# Fitting an antibody to a charged patch on an ester cyclase

A surface crowded with glutamates and lysines is awkward to bind. Water already solvates those charges well, so an antibody that covers them must offer something in return, and with acids and bases side by side, a charge that suits one residue may repel its neighbor. That is the problem posed by this largely helical site on an ester cyclase from the Bacteroidota/Chlorobiota group.

Target sequence: MNKESFLREFMEEVWNEKNFDKIEKYIHNQYTIHLDPGDLWEGKTLSRLEFKNRMELGSFGPFPDMNFEITSAIEDENYVAVTWILTGTNFGKIGEHPPTKKAINTKGITIYHFKDNLINGHTQIFDRKIVMKQLGFI

Starting antibody variable domains: VH: QVQLVQSGAEVKKPGASVKVSCKAFGYTFILSSIHWVRQAPGQGLEWVGWINPLTGRTNYAQKFQGRVTMTRDTSISTAYMELSRLRSDDTAVYYCARRKKEDPGNIIWGQGTMVTVSS VL: DIQMTQSPSSVSASVGDRVTIACRASESILKFLNWYQQRPGKAPQLLIYAASRLKSGVPSRFSGSGSGTDFTLTINSLQPEDFATYYCQQTLDYPYTFGGGTKLEIK

This is the structural model for those sequences.
């Protein structure tokens, strides 16, 4: 399986289907967030457990129906770069903010880093202000 | 109460198609995956495939690829499995099962639908 | 496809006995293994997921162990309601194949 197909399977199984017990199938035991402005874990290396907790608290908790659609992908030796669309509905708390029940639809770009044929980090950019506007916080 | 209720038993001739329904109650339909599993009389369980009700994406066992179609209607919380070009060895009870996303220990099964293929 | 081999295919036992059922995968499936109980004429019911985690409401006389390729379901102190067919299923990779089943019969 090439890295693009592996990444697409990861996005579907773990992010979209919430099969979080499958993180160890796709994610290296050390996962570095090299760039992700506004993410509390930016610049840090996470364990698989910390990766799972970040997903649950930051993404699935607020947006139980969140879905990533990969719109384009480019594979290189140790990287897969993707563009994506993220949709979801704010059914859970965001920090101290109660659920807004508003929908989000935003786009971004992620470069996934590979080591030992597993995903071991990312470099990500998306406009978090668009999400805040959609939720009515700004 | 979380529940899956399947359509009734069907008798079909070889070469026909069958469409089994699976109606969900008591949970948010799009937040759980639906799996289809069959069991021929006196035999073991066989995984047929899976549908994501939110997006409609599917994954089928290769054995059924080209003959099975899984769909859903989110407005009535119902999943469907259609199997075409039936043959006698497709005679089985067909189950739907729901796995709550993020909770692999939360699996609920439908009651099963007997499909008999005979000439 | 990942093949799942279950043994024995049947076992006779008495109420109060301890029974062990084995399941072997053709390649490593890590801990991605479920165990199901199926009574005659009924749908399967989940007992154990992730190899060793008991589903809520399942009696503690059931236990699962193993990782990689070799897995075991153990039933301590059999009860009359435990006489059924048991299936393992790998959940690592599609298709999510089942073992052939083990029929547990009263002696």
């Amino acid at each position: 399986m090439n890295k693009e197909s592996f990444l697409r399977e990861f996005m579907e199984e773990v992010w979209n289907e919430k099969n979080f017990d499958k993180i160890e199938k796709y994610i290296h035991n050390q996962y570095t967030i090299h760039l992700d402005p506004g993410d509390l874990w930016e610049g840090k290396t996470l364990s698989r457990l910390e990766f799972k907790n970040r997903m649950e608290l930051g993404s699935f908790g607020p947006f139980p129906d969140m879905n990533f659609e990969i719109t384009s992908a480019i594979e290189d030796e140790n990287y897969v770069a993707v563009t994506w669309i993220l949709t979801g509905t704010n059914f859970g708390k965001i920090g101290e903010h109660p659920p807004t029940k508003k929908a989000i639809n935003t786009k971004g770009i992620t470069i996934y880093h590979f080591k030992d044929n597993l995903i071991n980090g990312h470099t990500q950019i998306f406009d978090r202000k668009i999400v805040m506007k959609q939720l009515g916080f700004i | 109460q979380v529940q899956l209720v399947q359509s009734g038993a069907e008798v079909k001739k070889p070469g026909a198609s069958v469409k089994v329904s699976c109606k969900a109650f008591g949970y948010t339909f799009i937040l759980s995956s639906i799996h289809w599993v069959r069991q021929a009389p006196g035999q073991g369980l066989e995984w047929v495939g899976w549908i994501n009700p939110l997006t409609g994406r599917t994954n089928y066992a290769q054995k059924f690829q080209g003959r099975v179609t899984m769909t859903r209607d989110t407005s009535i919380s119902t999943a469907y499995m259609e199997l075409s070009r039936l043959r006698s060895d497709d005679t089985a009870v067909y189950y739907c099962a729901r796995r709550k996303k993020e909770d692999p220990g939360n699996i609920i099964w439908g009651q099963g639908t007997m499909v008999t293929v005979s000439s | 496809d990942i093949q799942m081999t279950q043994s024995p295919s049947s076992v006779s036992a008495s109420v109060g006995d301890r029974v062990t059922i084995a399941c072997r995968a053709s390649e490593s499936i890590l801990k991605f293994l479920n165990w199901y109980q199926q009574r005659p004429g009924k749908a399967p019911q989940l007992l154990i997921y992730a190899a060793s985690r008991l589903k809520s409401g399942v009696p503690s006389r059931f236990s699962g162990s193993g990782s990689g390729t070799d897995f075991t379901l153990t039933i301590n102190s059999l009860q009359p309601e435990d006489f059924a067919t048991y299936y393992c299923q790998q959940t690592l990779d599609y298709p999510y194949t089942f073992g052939g089943g083990t029929k547990l019969e009263i002696k």

All structures and outcomes here are computed predictions, not measurements. Residues are numbered sequentially along each chain, rather than by an antibody convention. Each mutant is compared with the parent sequence, meaning the best design so far.

## Heavy-chain Arg99Ser and light-chain Phe32Tyr

Heavy-chain Arg99Ser with light-chain Phe32Tyr is predicted to diminish binding. In the parent sequence, Arg99 in the CDR-H3 loop hydrogen-bonds to target Asn19, while Phe32 in CDR-L1 rests against target Asp21 and Lys22. Serine has much less reach than arginine, and tyrosine adds a hydroxyl to the ring. The mutant cannot be placed reliably on the target, and either mutation could be responsible.

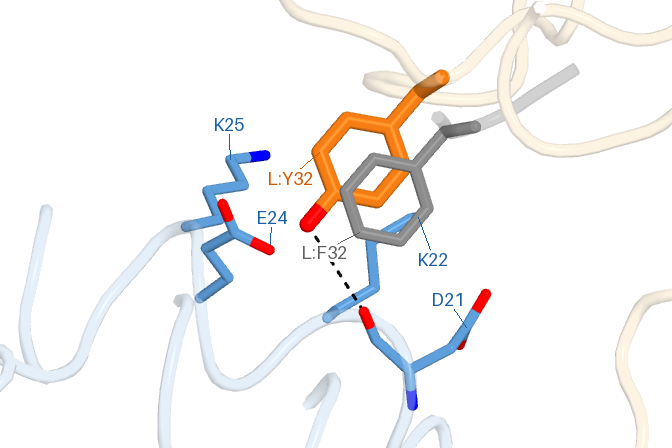
Light-chain Phe32Tyr, with the old side chain in gray, the new one in orange, and target Asp21, Lys22, Glu24 and Lys25 in blue. In every panel, a dashed line is a polar contact in that particular model; some don't hold up in repeat predictions, and the text doesn't count them.

## Heavy-chain Arg99Thr and light-chain Leu92Glu

With heavy-chain Arg99Thr and light-chain Leu92Glu, predicted affinity falls. Leu92 in CDR-L3 lies against target Lys25, and its backbone hydrogen-bonds to target Lys22 and Lys25. Glutamate might seem a natural partner for lysines, but no dependable structure emerges to show such a pairing, and its effect cannot be separated from the loss of arginine.

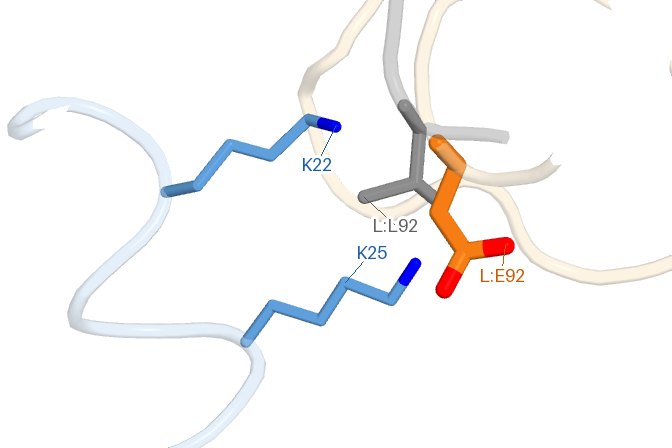
Light-chain Leu92Glu beside target Lys22 and Lys25.

## Heavy-chain Trp50Glu

Predicted affinity is lower for heavy-chain Trp50Glu. The CDR-H2 tryptophan sits against target Glu17, so the mutation trades a broad ring for an acid near another acid. Lost packing and charge repulsion are plausible causes, although the mutant's binding geometry is uncertain.

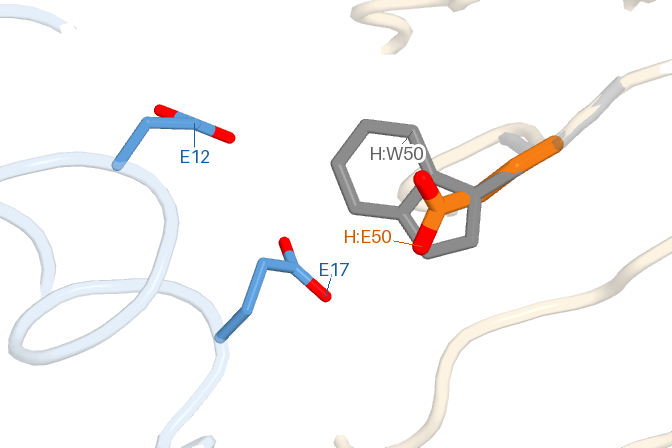
Heavy-chain Trp50Glu, overlaid on the parent sequence's pose, with target Glu12 and Glu17.

## Heavy-chain Arg99Leu

Heavy-chain Arg99Leu alone is predicted to diminish binding. Leucine offers bulk, but its side chain cannot replace the hydrogen bond to target Asn19. Its own contacts remain unresolved.

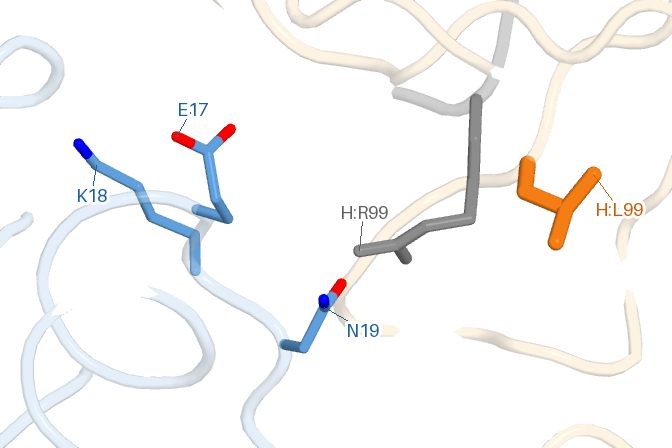
Heavy-chain Arg99Leu with target Glu17, Lys18 and Asn19.

## Heavy-chain Ser33Pro

Predicted affinity falls with heavy-chain Ser33Pro. This CDR-H1 serine only grazes target Glu17, and the mutant has no trustworthy modelled complex, so contacts do not explain the result. Proline restricts the backbone and removes an amide hydrogen, which may distort the loop.

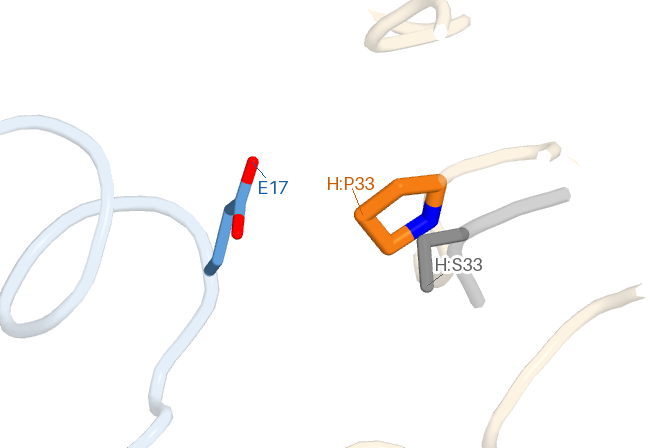
Heavy-chain Ser33Pro near target Glu17.

## Heavy-chain Arg99Asn

Heavy-chain Arg99Asn gives lower predicted affinity. Unlike leucine, asparagine can form side-chain hydrogen bonds, yet the model settles on no clear arrangement. Polarity alone seems insufficient opposite target Asn19, suggesting that arginine's length or charge matters.

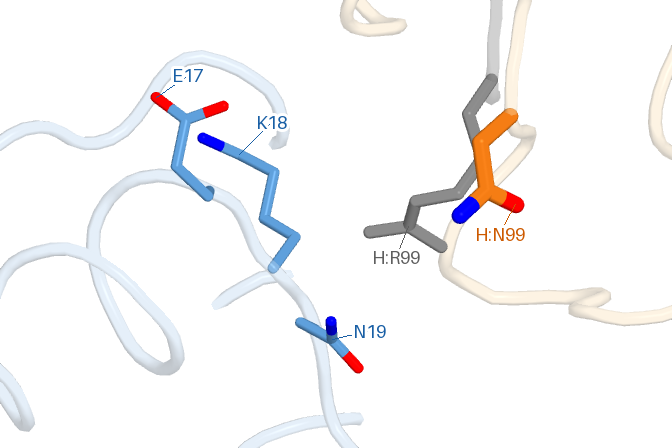
Heavy-chain Arg99Asn with target Glu17, Lys18 and Asn19.

## Heavy-chain Trp50Asn and light-chain Leu92Gln

Combining heavy-chain Trp50Asn with light-chain Leu92Gln is predicted to diminish binding. Polar amides replace the hydrophobic side chains that meet target Glu17 and Lys25, respectively. Even charged residues have hydrocarbon stems to pack against, and that packing may suffer here. The new contacts are unknown, as is each mutation's share of the loss.

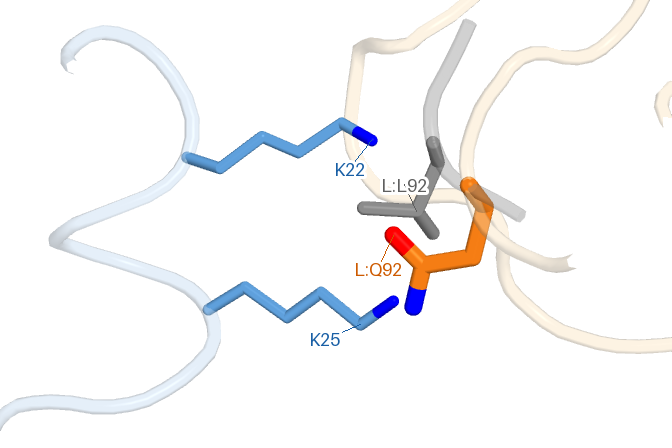
Light-chain Leu92Gln beside target Lys22 and Lys25.

## Heavy-chain Asn52Arg

Heavy-chain Asn52Arg is predicted to boost binding. The CDR-H2 asparagine touches and hydrogen-bonds to target Glu17. Arginine reaches both target Glu12 and Glu17, lying against them and forming salt bridges. In this background, that apparently outweighs a cost nearby, where heavy-chain Trp50 loses its packing against Glu17. This mutant becomes the parent sequence.

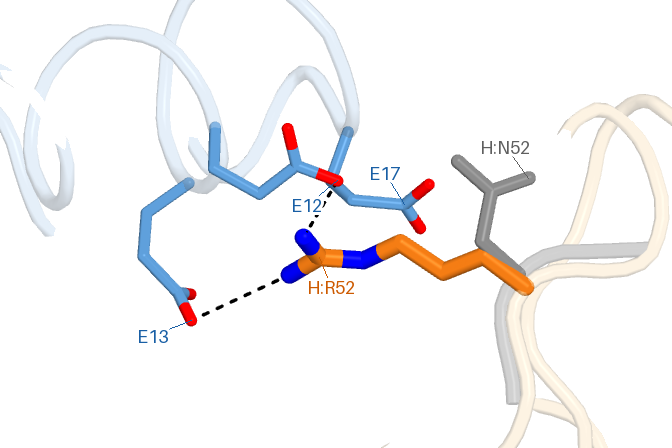
Heavy-chain Asn52Arg with target Glu12, Glu13 and Glu17.

## Heavy-chain Arg52Tyr and light-chain Tyr96His

With heavy-chain Arg52Tyr and light-chain Tyr96His, predicted affinity falls sharply. A neutral tyrosine cannot keep the new salt bridges, and the shorter histidine in CDR-L3 may miss the hydrogen bond that Tyr96 makes to target Lys22. Either could matter, but the modelled complex is too uncertain to inspect.

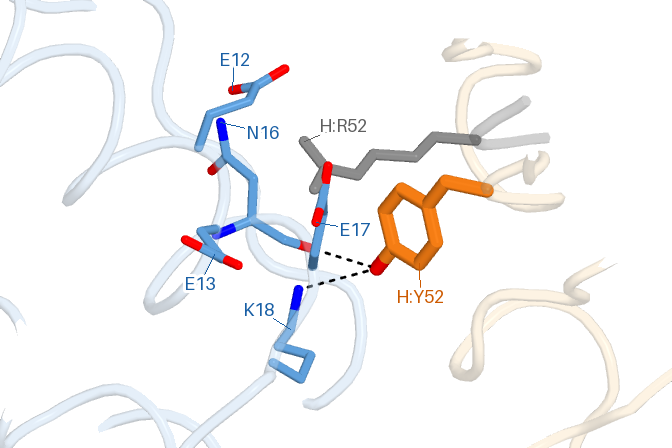
Heavy-chain Arg52Tyr with target Glu12, Glu13, Asn16, Glu17 and Lys18.

## Heavy-chain Arg99Thr

Predicted affinity is far lower for heavy-chain Arg99Thr, this time made on its own. No reliable placement emerges, but threonine probably cannot reach target Asn19. Like serine, leucine and asparagine, it is both shorter than arginine and uncharged.

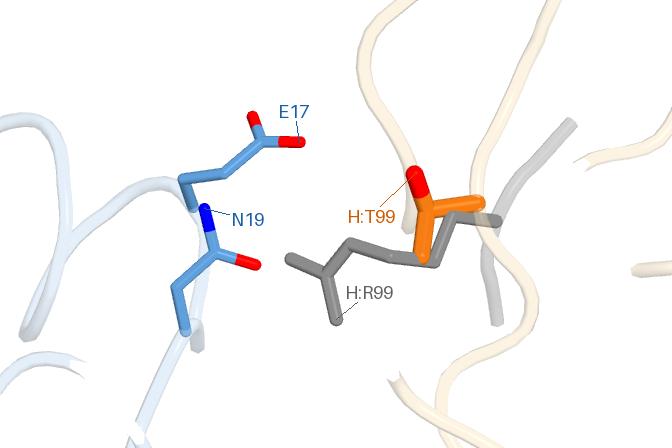
Heavy-chain Arg99Thr near target Glu17 and Asn19.

## Heavy-chain Lys101Tyr and Glu102Gly

Predicted affinity rises with heavy-chain Lys101Tyr and Glu102Gly, both in CDR-H3. Tyrosine gives up lysine's hydrogen bond to the backbone of target Asn16 but still lies against target Glu17 and Lys18. Glycine sheds glutamate's packing against target Lys18 and Phe20 while keeping the backbone-to-backbone hydrogen bond with Lys18.

Elsewhere, light-chain Leu30 gains contact with target Glu24, and light-chain Tyr96 gains a hydrogen bond to target Glu13. A broad ring beside a flexible glycine may help the antibody settle, though this mutant cannot divide the credit. Both mutations join Arg52 in the parent sequence.

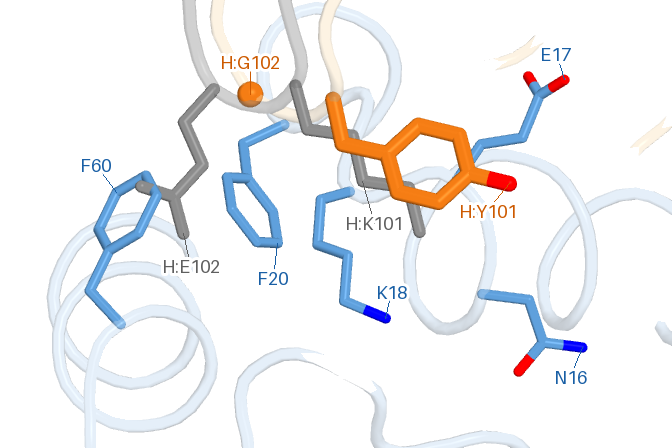
Heavy-chain Lys101Tyr and Glu102Gly with target Asn16, Glu17, Lys18, Phe20 and Phe60.

## Heavy-chain Leu31Lys

Heavy-chain Leu31Lys is predicted to diminish binding greatly. The CDR-H1 leucine nestles against target Pro64 and Asp65, whereas lysine only brushes Asp65 and forms no salt bridge with it. The likely cost is lost packing, which a nearby opposite charge does not repay.

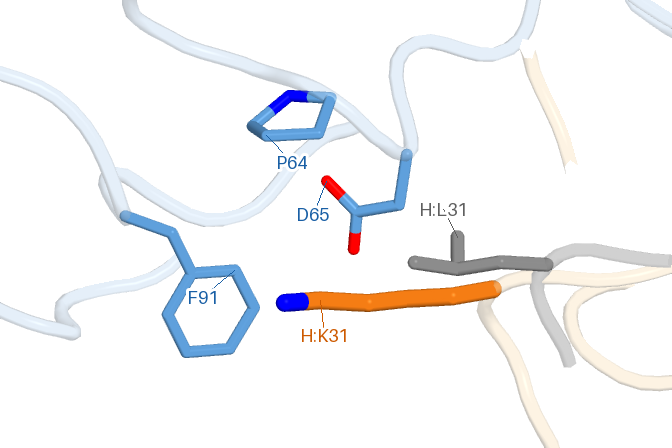
Heavy-chain Leu31Lys with target Pro64, Asp65 and Phe91.

## Heavy-chain Tyr101Leu and Gly102Phe

Pairing heavy-chain Tyr101Leu with Gly102Phe makes predicted affinity much lower. The ring against target Glu17 and Lys18 is removed, and a bulky side chain appears where the antibody backbone bonds to Lys18. Poorer packing or crowding could be responsible, but there is no credible structure to distinguish them.

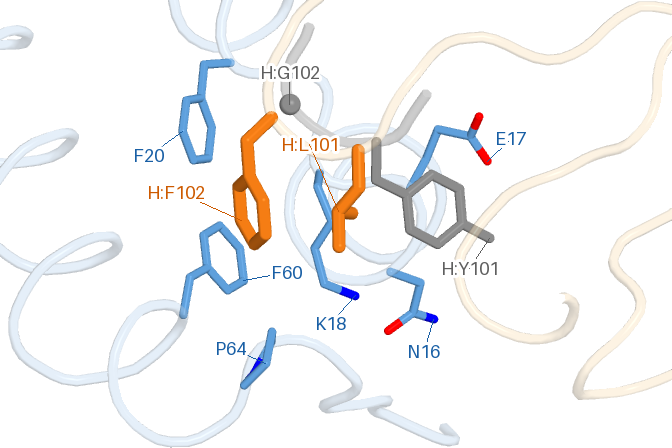
Heavy-chain Tyr101Leu and Gly102Phe with target Asn16, Glu17, Lys18, Phe20, Phe60 and Pro64.

## Heavy-chain Arg52Ser

Predicted affinity is higher for heavy-chain Arg52Ser. Serine scarcely meets target Glu17, and the arginine's salt bridges disappear, along with the hydrogen bond from light-chain Tyr96 to target Glu13. In return, heavy-chain Trp50 regains its packing against Glu17.

A small residue may leave the tryptophan room, although the contacts only partly explain the gain. Arginine's advantage was over asparagine, and with a different CDR-H3, so the preference here may depend on context. Ser52 is carried into the parent sequence.

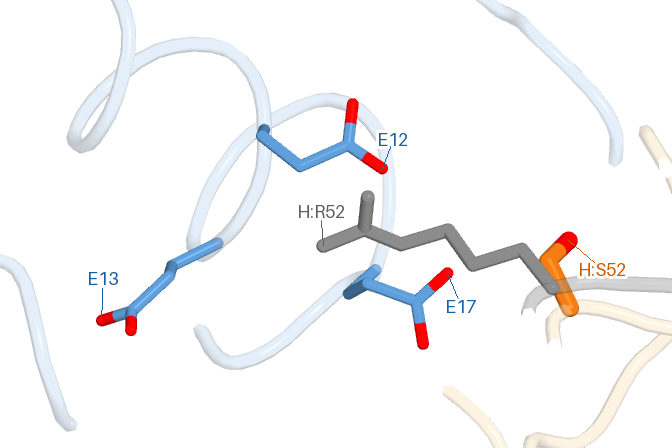
Heavy-chain Arg52Ser with target Glu12, Glu13 and Glu17.

## Heavy-chain Tyr101Lys

With the reversion heavy-chain Tyr101Lys, predicted affinity falls. Lysine keeps contact with target Glu17 and Lys18, adding a salt bridge to Glu17 and a hydrogen bond to the backbone of target Asn16. Light-chain Tyr96 also recovers its bond to target Glu13.

However, tyrosine in this parent sequence reaches target Phe60, and lysine does not. Aromatic packing may be worth more here than polar bonds that compete with water. This single mutation shows that Tyr101 contributes in its own right, and the tyrosine stays.

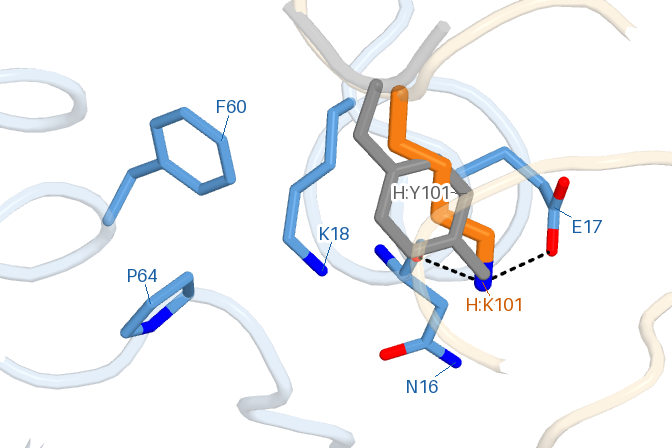
Heavy-chain Tyr101Lys with target Asn16, Glu17, Lys18, Phe60 and Pro64.

## Heavy-chain Asn52Ser, Lys101Tyr and Glu102Gly together

The best design of the series differs from the start by heavy-chain Asn52Ser, Lys101Tyr and Glu102Gly. Its predicted affinity is far higher, and its interface is modelled with confidence.

Final sequence: VH: QVQLVQSGAEVKKPGASVKVSCKAFGYTFILSSIHWVRQAPGQGLEWVGWISPLTGRTNYAQKFQGRVTMTRDTSISTAYMELSRLRSDDTAVYYCARRKYGDPGNIIWGQGTMVTVSS VL: DIQMTQSPSSVSASVGDRVTIACRASESILKFLNWYQQRPGKAPQLLIYAASRLKSGVPSRFSGSGSGTDFTLTINSLQPEDFATYYCQQTLDYPYTFGGGTKLEIK

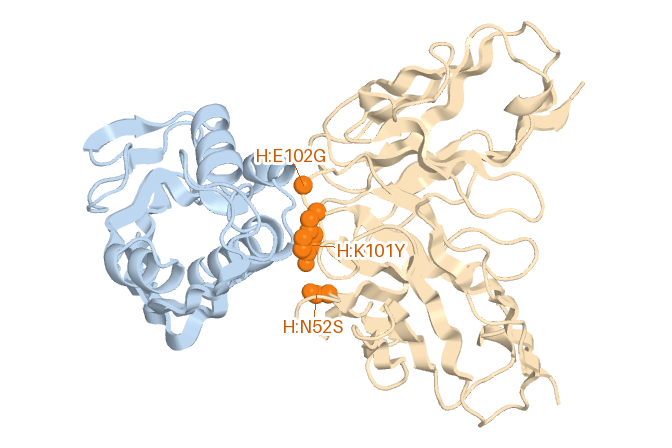
The whole final complex, with the target in pale blue, the antibody in pale orange, and side chains that differ from the start as orange spheres.

## What this target wants from a binder

The predictions favor a few well-placed charges supported by packing. The best-supported choice is heavy-chain Arg99, which in the final model forms a salt bridge with target Glu17 and hydrogen-bonds to its backbone and to Asn19. Around it, the heavy chain does best with aromatic Trp50 against target Glu17, aromatic Tyr101 against target Glu17, Lys18 and Phe60, and hydrophobic Leu31 against target Pro64 and Asp65. Small Ser52 suits this setting. Gly102 preserves a backbone bond to target Lys18, though its own benefit is never isolated.

Other contacts are modelled but not tested individually. Heavy-chain Arg57 pairs with target Glu12, and heavy-chain Leu54 touches target Asp65. Light-chain Phe32, Thr91, Leu92, Asp93 and Tyr96 surround target Lys22 and Lys25 with packing, hydrogen bonds and a salt bridge.

In the heavy chain, the predictions argue against shorter, neutral residues at 99, glutamate at 50, lysine at 31 and proline at 33. They also caution against choosing residues for salt bridges alone: in the final setting, serine at 52 and tyrosine at 101 are each favored over a charged residue that pairs directly with the target.